# Substitutions at the interface between a nanobody and RlpA

A helical lysine of the target stood out at the modelled binding site, where acidic and aromatic side chains of the binder gathered around it. The target was the endolytic peptidoglycan transglycosylase RlpA from Hyphomicrobiales, and the binder was a 120-residue nanobody (VHH). All structures and binding effects came from computation, not from experiment.

Target sequence: MGHRLNAAAAMIAASLAFTFSTGTASAQCGAASWYALTSKTASGERMNPAAMTAAHRSLPFGTKIKVVNKANGKSVVVRINDRGPFAKGRVLDLSKAAAQQLGFIRSGHTPVCIDRLS

Starting design: EVQLLESGGGEVQPGGSLRLSCAASGFTFSSASMSWYRQAPGKQREWVSEIYSDGSTYEAESVKGRFTISRDNAKNTLYLQMSSLRAEDTAVYYCAKDDEGGRSGAPAHWGQGTLVTVKP

Co-folded model of the target and the binder:
């Protein structure tokens, strides 16, 4: 007395979930400062302390970035129109207007993270 | 050494006018970019206006059309003509010399300040 049952299980092909590959925003963190110069910026524009602009080593002129002040959580959007900074650990030099909105005029420096928007 | 001395502060009614002066010494004034800052009680210091050595001027949005920066290079003196004054303009006003060419985020050299009070 013995029953043997063999069940063949049908293999069902598993559906692959797709992952979307989207463009990645490049986050860069480091120190920021502010500046004003009487000379023209590297883009040829006059440095205007009232404009929402910044200097960056390599981002194309006209690029817009979001800048977050890590010390206080404030953020702004600025346009790249100049080159630099060239000091180690510094990633951005801002106009006075941008530094004022970020709340670091008196300190002169703040830790930031930046994200490219355009 | 850089010395900056502000004067001309005082009490004024809303809508009134004042002219601030800043006597400068210890550097070549005509070659420097100069600016005004202000700090209200309990608030962060903020930039107000800028004048470059070539006479070009810029203003923060909050004072645009109301404040005019100027300089007299023969007298080594910076001015701020304030008009249409409002209660929110109440602050200590500081004259400052910018460090041209530097990008270290160095603070400007500051004066001791002059108090402007706009009475309600």
């Amino acid at each position: 007395m013995g029953h043997r049952l063999n069940a063949a299980a049908a293999m069902i092909a598993a559906s692959l979930a797709f992952t979307f590959s989207t463009g990645t925003a490049s986050a860069q963190c480091g120190a920021a400062s502010w500046y004003a110069l009487t000379s023209k910026t590297a883009s040829g524009e006059r440095m205007n302390p009232a404009a929402m602009t910044a200097a960056h080593r390599s981002l194309p002129f006209g690029t817009k970035i979001k800048v977050v002040n890590k010390a206080n959580g404030k953020s702004v959007v600025v346009r790249i129109n100049d080159r630099g900074p060239f000091a180690k650990g510094r990633v951005l030099d801002l106009s006075k207007a941008a530094a004022q909105q970020l709340g670091f005029i008196r300190s002169g420096h703040t830790p930031v993270c930046i994200d490219r928007l355009s | 050494e850089v010395q900056l001395l502000e004067s001309g502060g005082g009490e004024v009614q809303p809508g009134g006018s004042l002219r601030l002066s800043c006597a400068a010494s210890g550097f070549t004034f005509s070659s420097a970019s100069m600016s005004w800052y202000r700090q209200a009680p309990g608030k962060q210091r903020e930039w107000v206006s800028e004048i470059y050595s070539d006479g070009s001027t810029y203003e923060a949005e909050s004072v645009k059309g109301r404040f005019t920066i100027s300089r007299d290079n023969a007298k080594n003196t910076l001015y701020l003509q304030m008009s249409s004054l409002r209660a929110e303009d109440t602050a200590v006003y500081y004259c400052a010399k910018d460090d041209e060419g530097g990008r270290s985020g160095a603070p400007a050299h500051w004066g001791q300040g002059t108090l402007v009070t706009v009475k309600p």

Residues were numbered sequentially along each chain, not by an antibody scheme. In the starting design, the lysine, target K96, formed salt bridges with binder E50 and D98, hydrogen-bonded to binder Y37 and lay against binder W47. Each variant was built on the current lead and compared with it, beginning with the starting design.

## D98R

With D98R, the nanobody was predicted to bind far more loosely. In CDR3, D98 had formed a salt bridge with target K96, whereas the arginine variant could not be placed reliably on the target. Replacing a counter-charge with another positive group probably turned attraction into repulsion. The starting design remained the current lead.

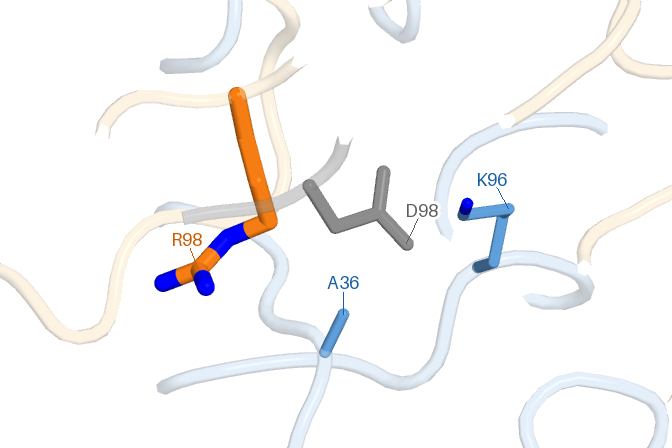
D98R near target A36 and K96, with the old side chain in gray, the new one in orange and target residues in blue. Only one of the repeated predictions is pictured each time, with dashes for its possible hydrogen bonds; the discussion ignores those that don't recur across predictions.

## E100K

The prediction for E100K was a large drop in binding. This CDR3 glutamate had only grazed target L37 and T38, yet lysine left the model without a dependable binding mode. Such slight contacts did not explain the loss, although added positive charge may have been unwelcome near target K96 and R46.

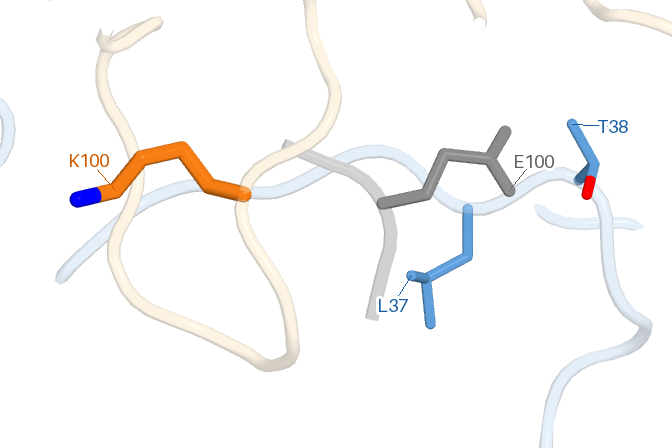
E100K, superimposed on the earlier design's pose, beside target L37 and T38.

## Y52D

Y52D left the nanobody a weaker predicted binder. In CDR2, Y52 had rested against target L37, T38 and R46 and hydrogen-bonded to the backbone of L37 and M47. Aspartate instead made a hydrogen bond to target T38 and a salt bridge with R46.

Elsewhere, binder S35 gained a hydrogen bond to target K96, and binder Y58 and D98 reached target T38 and A36, respectively, while binder S104 lost its backbone hydrogen bond to target H109. The new contacts apparently did not make up for those given up.

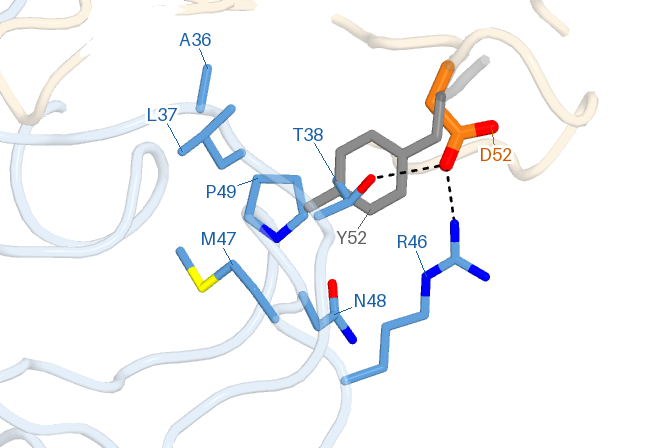
Y52D among target L37, T38, R46 and M47.

## S35E

Judged against the current lead, S35E greatly diminished predicted binding. The small CDR1 serine had sat just within reach of target K96, and no trustworthy complex emerged with glutamate. An acid might seem to suit that lysine, but binder E50 and D98 already flanked it, so the longer side chain may have crowded the site or repelled those neighbours.

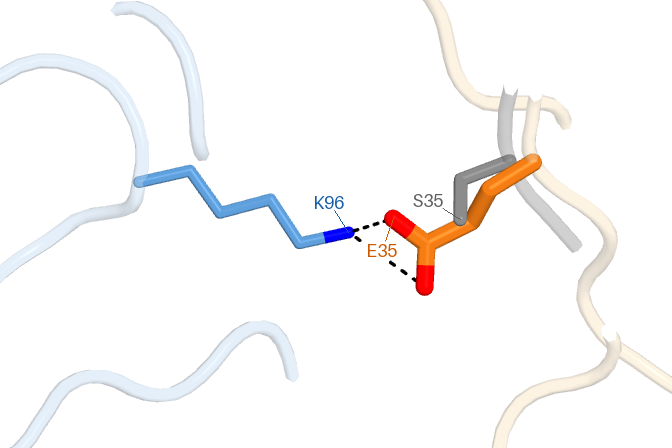
S35E next to target K96.

## Y58A

The Y58A variant was expected to hold the target much more loosely. The CDR2 tyrosine had lain against target loop residues N48 and P49; with alanine, the binder's position became uncertain. Aromatic rings often stack well on proline, and a methyl group probably could not cover the same surface.

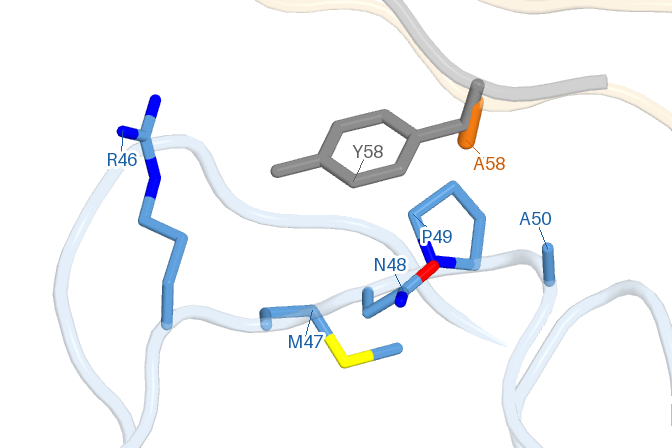
Y58A, overlaid on the earlier design's pose, with target R46, N48 and P49.

## Y52K

For Y52K, computed binding fell sharply. Tyrosine had fitted between target L37, T38 and R46, but the lysine variant had no reliable placement from which to read new contacts. Repulsion from target R46 was a plausible contributor, consistent with the milder loss seen with aspartate.

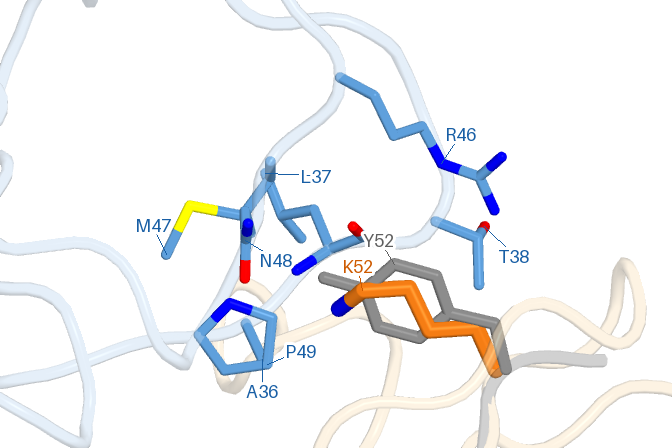
Y52K, set onto the earlier design's pose, near target L37, T38 and R46.

## Y52L

Y52L made the nanobody a far weaker binder in the model, and no well-defined complex was obtained. Leucine could not reproduce the tyrosine's hydrogen bonds to the backbone of target L37 and M47, and its branched, nonpolar shape may have fitted poorly beside target T38 and R46. Charge alone therefore could not account for the behaviour of this position.

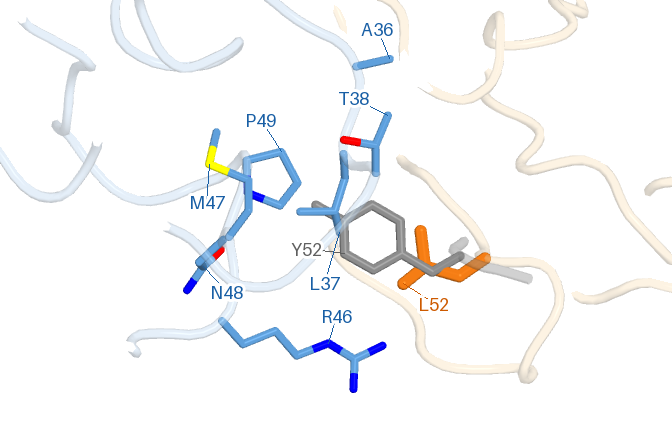
Y52L with target L37, T38, R46 and M47.

## Y58N

Relative to the current lead, Y58N conferred much poorer predicted binding. The tyrosine's packing against target N48 and P49 gave way to an unresolved binding mode. Since neither alanine nor a polar amide could stand in, the broad ring was probably what this surface required.

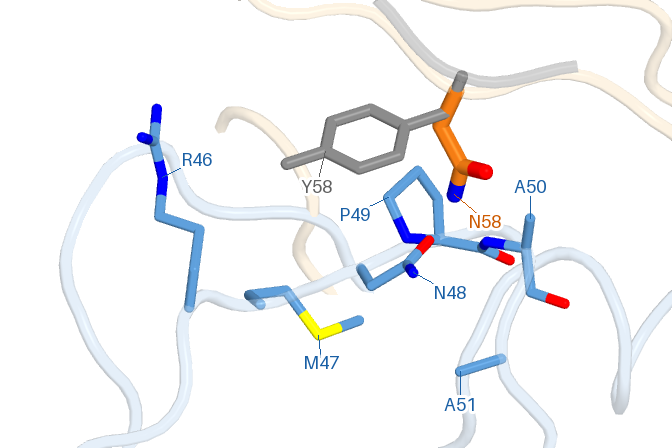
Y58N, superimposed on the earlier design's pose, facing target N48, P49 and A50.

## E59D

With E59D, the nanobody was modelled to bind more loosely. Both acids at this CDR2 position made only glancing contact with target A50. Binder S35 gained a hydrogen bond to target K96, binder D98 met target A36, and target L37 exchanged its packing with binder Y52 for packing with binder R103. These shifts offered no clear explanation for the decline.

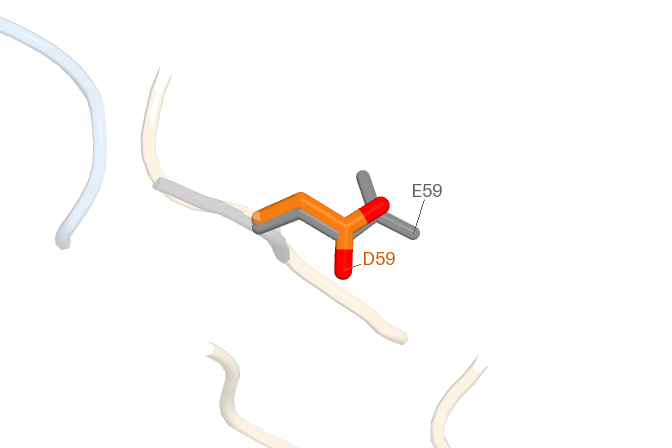
E59D, with no target residue near enough to be drawn.

## R103Y

The computed result for R103Y was a steep fall in binding. In CDR3, R103 had formed salt bridges with target D82 and D93, packed against target Y35 and D93, and hydrogen-bonded to the backbone of target R83. Its own backbone had bonded to target S33 and R90. The tyrosine variant found no convincing orientation, probably because a neutral ring could not pair with the aspartates.

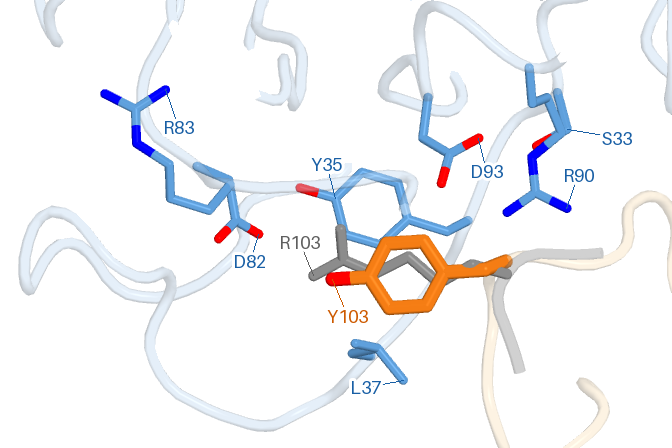
R103Y amid target Y35, D82, R83 and D93.

## D54P

D54P left a much weaker predicted binder. The CDR2 aspartate had been salt-bridged to target R46, and the proline variant could not be positioned with confidence. Proline both removed the charge and restricted the loop backbone, and either effect may have mattered. The starting design was still the current lead.

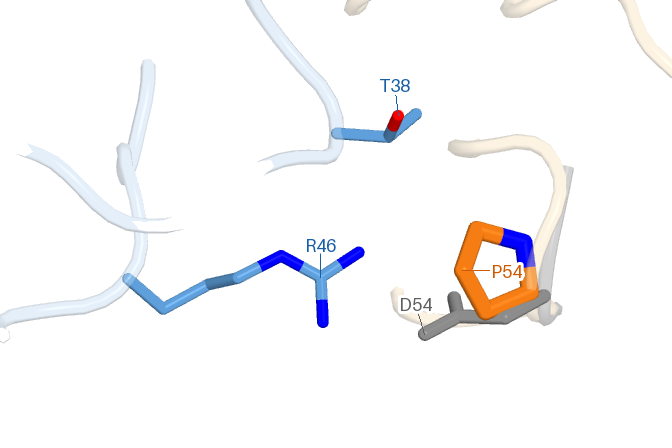
D54P, overlaid on the earlier design's pose, near target T38 and R46.

## D98E

Judged against the current lead, D98E improved predicted binding. Glutamate kept the salt bridge from CDR3 to target K96 and added packing against target A36. Binder S35 gained a hydrogen bond to target K96, and binder Y37 came to rest on target W34. In exchange, binder Q44 lost its hydrogen bond to the backbone of target G103, and binder E50 and Y52 lost their packing against target P49 and L37, respectively.

Taken with D98R, this suggested that the position needed a negative charge and benefited from a longer reach. D98E was carried forward as the current lead.

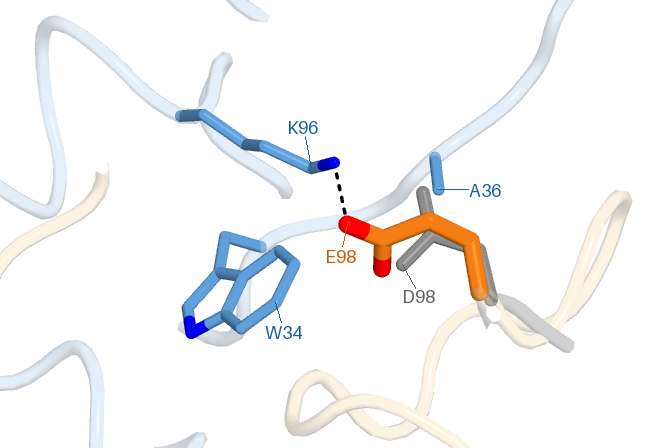
D98E beside target W34, A36 and K96.

## Y52N

On the new lead, Y52N was predicted to loosen binding. Here Y52 had packed against target T38 and R46 and hydrogen-bonded to the backbone of target M47, whereas asparagine made only a hydrogen bond to T38. Binder Y58 gained packing against target T38 and a hydrogen bond to R46, but binder Y37 and E100 drew away from target W34 and T38, respectively. As with aspartate, a short polar side chain seemed a poor exchange for the ring.

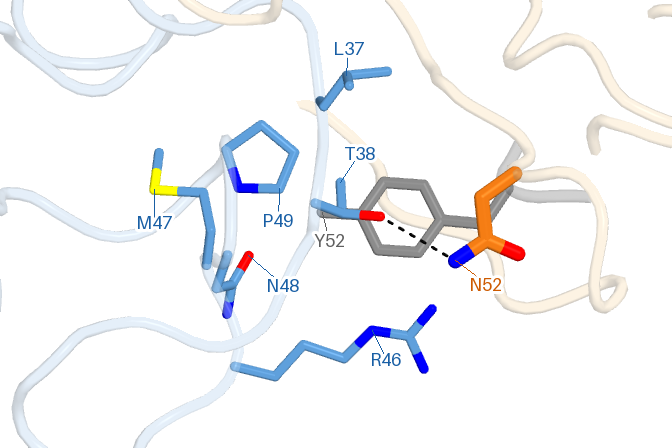
Y52N near target T38, R46 and M47.

## R103E

For R103E, predicted binding went down. Arginine's salt bridges with target D82 and D93 disappeared, as did its contacts with target S33, Y35 and R83. Glutamate kept the backbone hydrogen bond to target R90 and formed a salt bridge with that residue, while binder Y37 lost its hydrogen bond to target K96. The alternative charge partner may have softened the loss, but did not replace the original network.

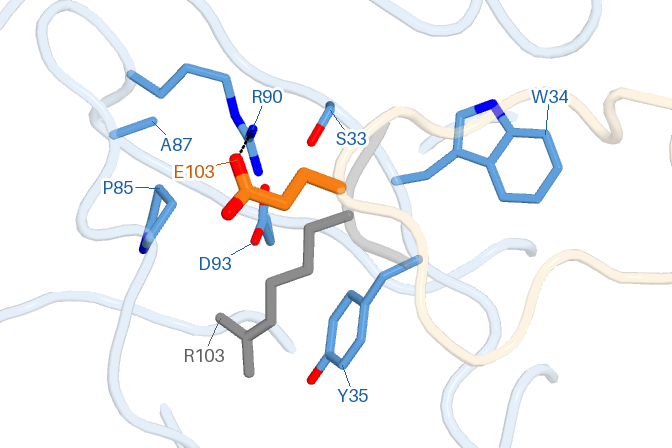
R103E with target S33, Y35, R90 and D93.

## D54Y

D54Y made the nanobody a far weaker binder by computation. The salt bridge to target R46 was no longer possible, and the model gave no credible arrangement of the complex. Proline and tyrosine differ greatly in shape and backbone freedom, so their similar outcomes pointed to the missing negative charge.

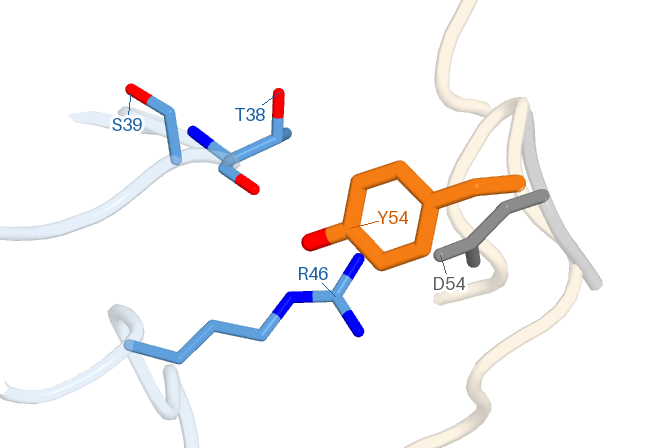
D54Y, set onto the earlier design's pose, beside target T38, S39 and R46.

## Y52W

Compared with the current lead, Y52W diminished modelled binding. Tryptophan kept the packing against target T38 and R46 and extended it to M47 and P49, and binder E50 regained contact with target P49. However, the hydrogen bond to the backbone of target M47 was lost. Broader packing did not help, perhaps because the larger ring covered polar groups without satisfying them.

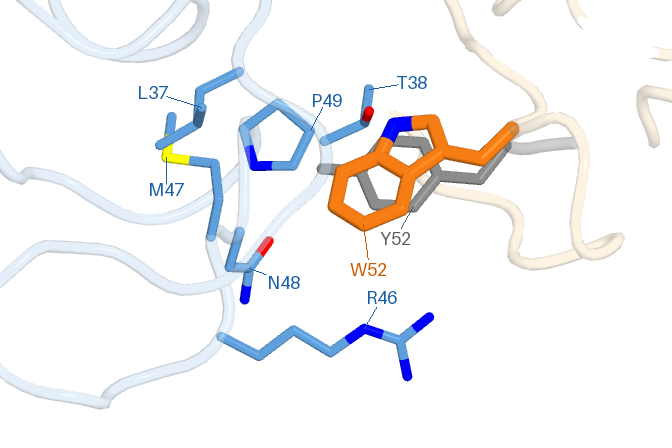
Y52W among target T38, R46, M47 and P49.

## Y52A

With Y52A, the nanobody was predicted to bind more tightly. Alanine gave up the hydrogen bond to the backbone of target M47 and only brushed target T38 and R46, where tyrosine had packed. Binder Y58 now lay against target T38 and hydrogen-bonded to R46, while binder E100 lost its contact with target T38.

Removing the ring may have let CDR2 settle against the target. Binder Y58 had gained the same contacts in Y52N, however, so those alone did not explain the improvement. Alanine possibly made room without burying a polar group. The D98E+Y52A variant became the current lead.

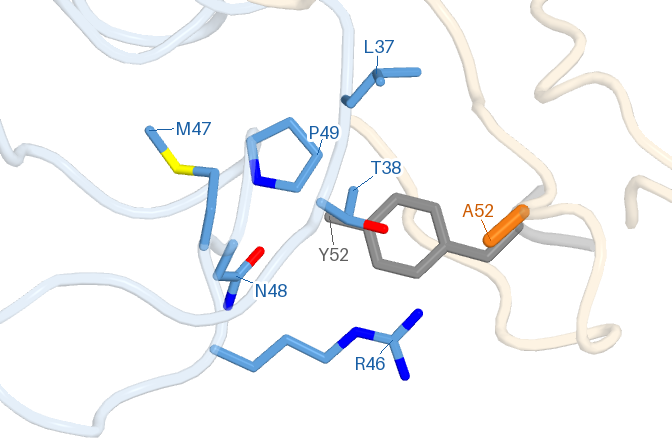
Y52A next to target T38, R46 and M47.

## S33R

The prediction for S33R was a large loss of binding. The CDR1 serine had made only marginal contact with target L37, and the arginine variant lacked a reliable docked position. A long, positive side chain may have been too bulky there or repelled by the target's basic residues. The substitution was not kept.

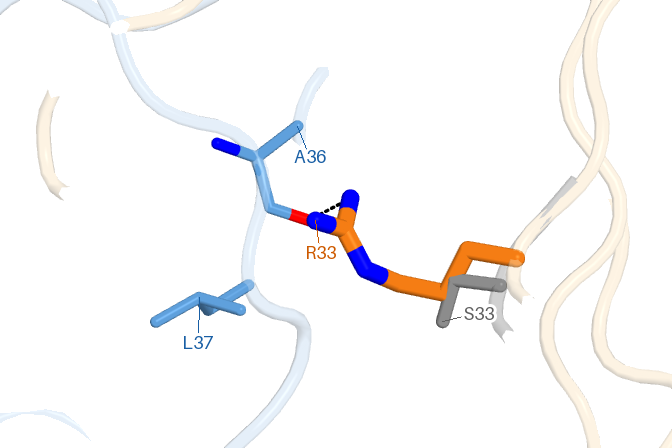
S33R near target A36 and L37.

## Y52A+D98E and the preferences of the site

The best design overall carried Y52A+D98E. It was predicted to bind far better than the starting design, and its interface was modelled with confidence.

Final design: EVQLLESGGGEVQPGGSLRLSCAASGFTFSSASMSWYRQAPGKQREWVSEIASDGSTYEAESVKGRFTISRDNAKNTLYLQMSSLRAEDTAVYYCAKEDEGGRSGAPAHWGQGTLVTVKP

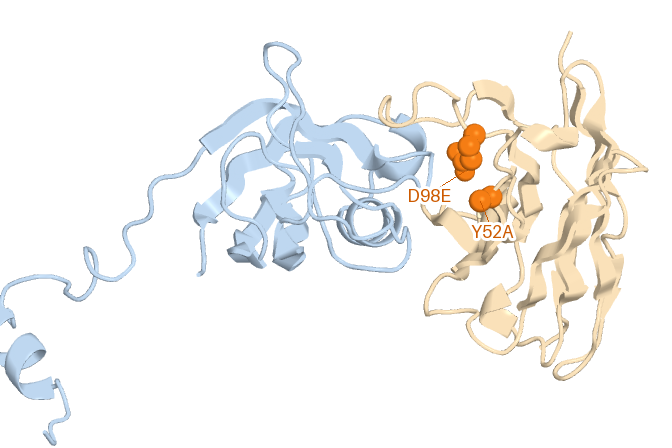
The whole final complex, with the target in pale blue, the binder in pale orange and the side chains of Y52A+D98E as orange spheres.

The predictions favored a binder that matched the target's charged residues. Target K96 was best served by acids at binder positions 50 and 98, with glutamate preferred at 98, supported by hydrogen bonds from binder S35 and Y37. Target R46 called for an acid at binder position 54, and target D82 and D93 for arginine at binder position 103.

The models also favored tyrosine at binder position 58, spanning target T38, N48 and P49, and a small alanine at binder position 52, although alanine was tested only alongside D98E. Binder W47 against target P49, A50 and K96, and binder G105 and P107 against target W34, also formed part of the interface, but were never varied.

The predictions disfavored new positive charges at binder positions 33, 52, 98 and 100, glutamate at 35, shortening of binder E59, and replacement of binder D54, Y58 or R103. At binder position 52, they disfavored every polar or bulky replacement tried, even those that added contacts.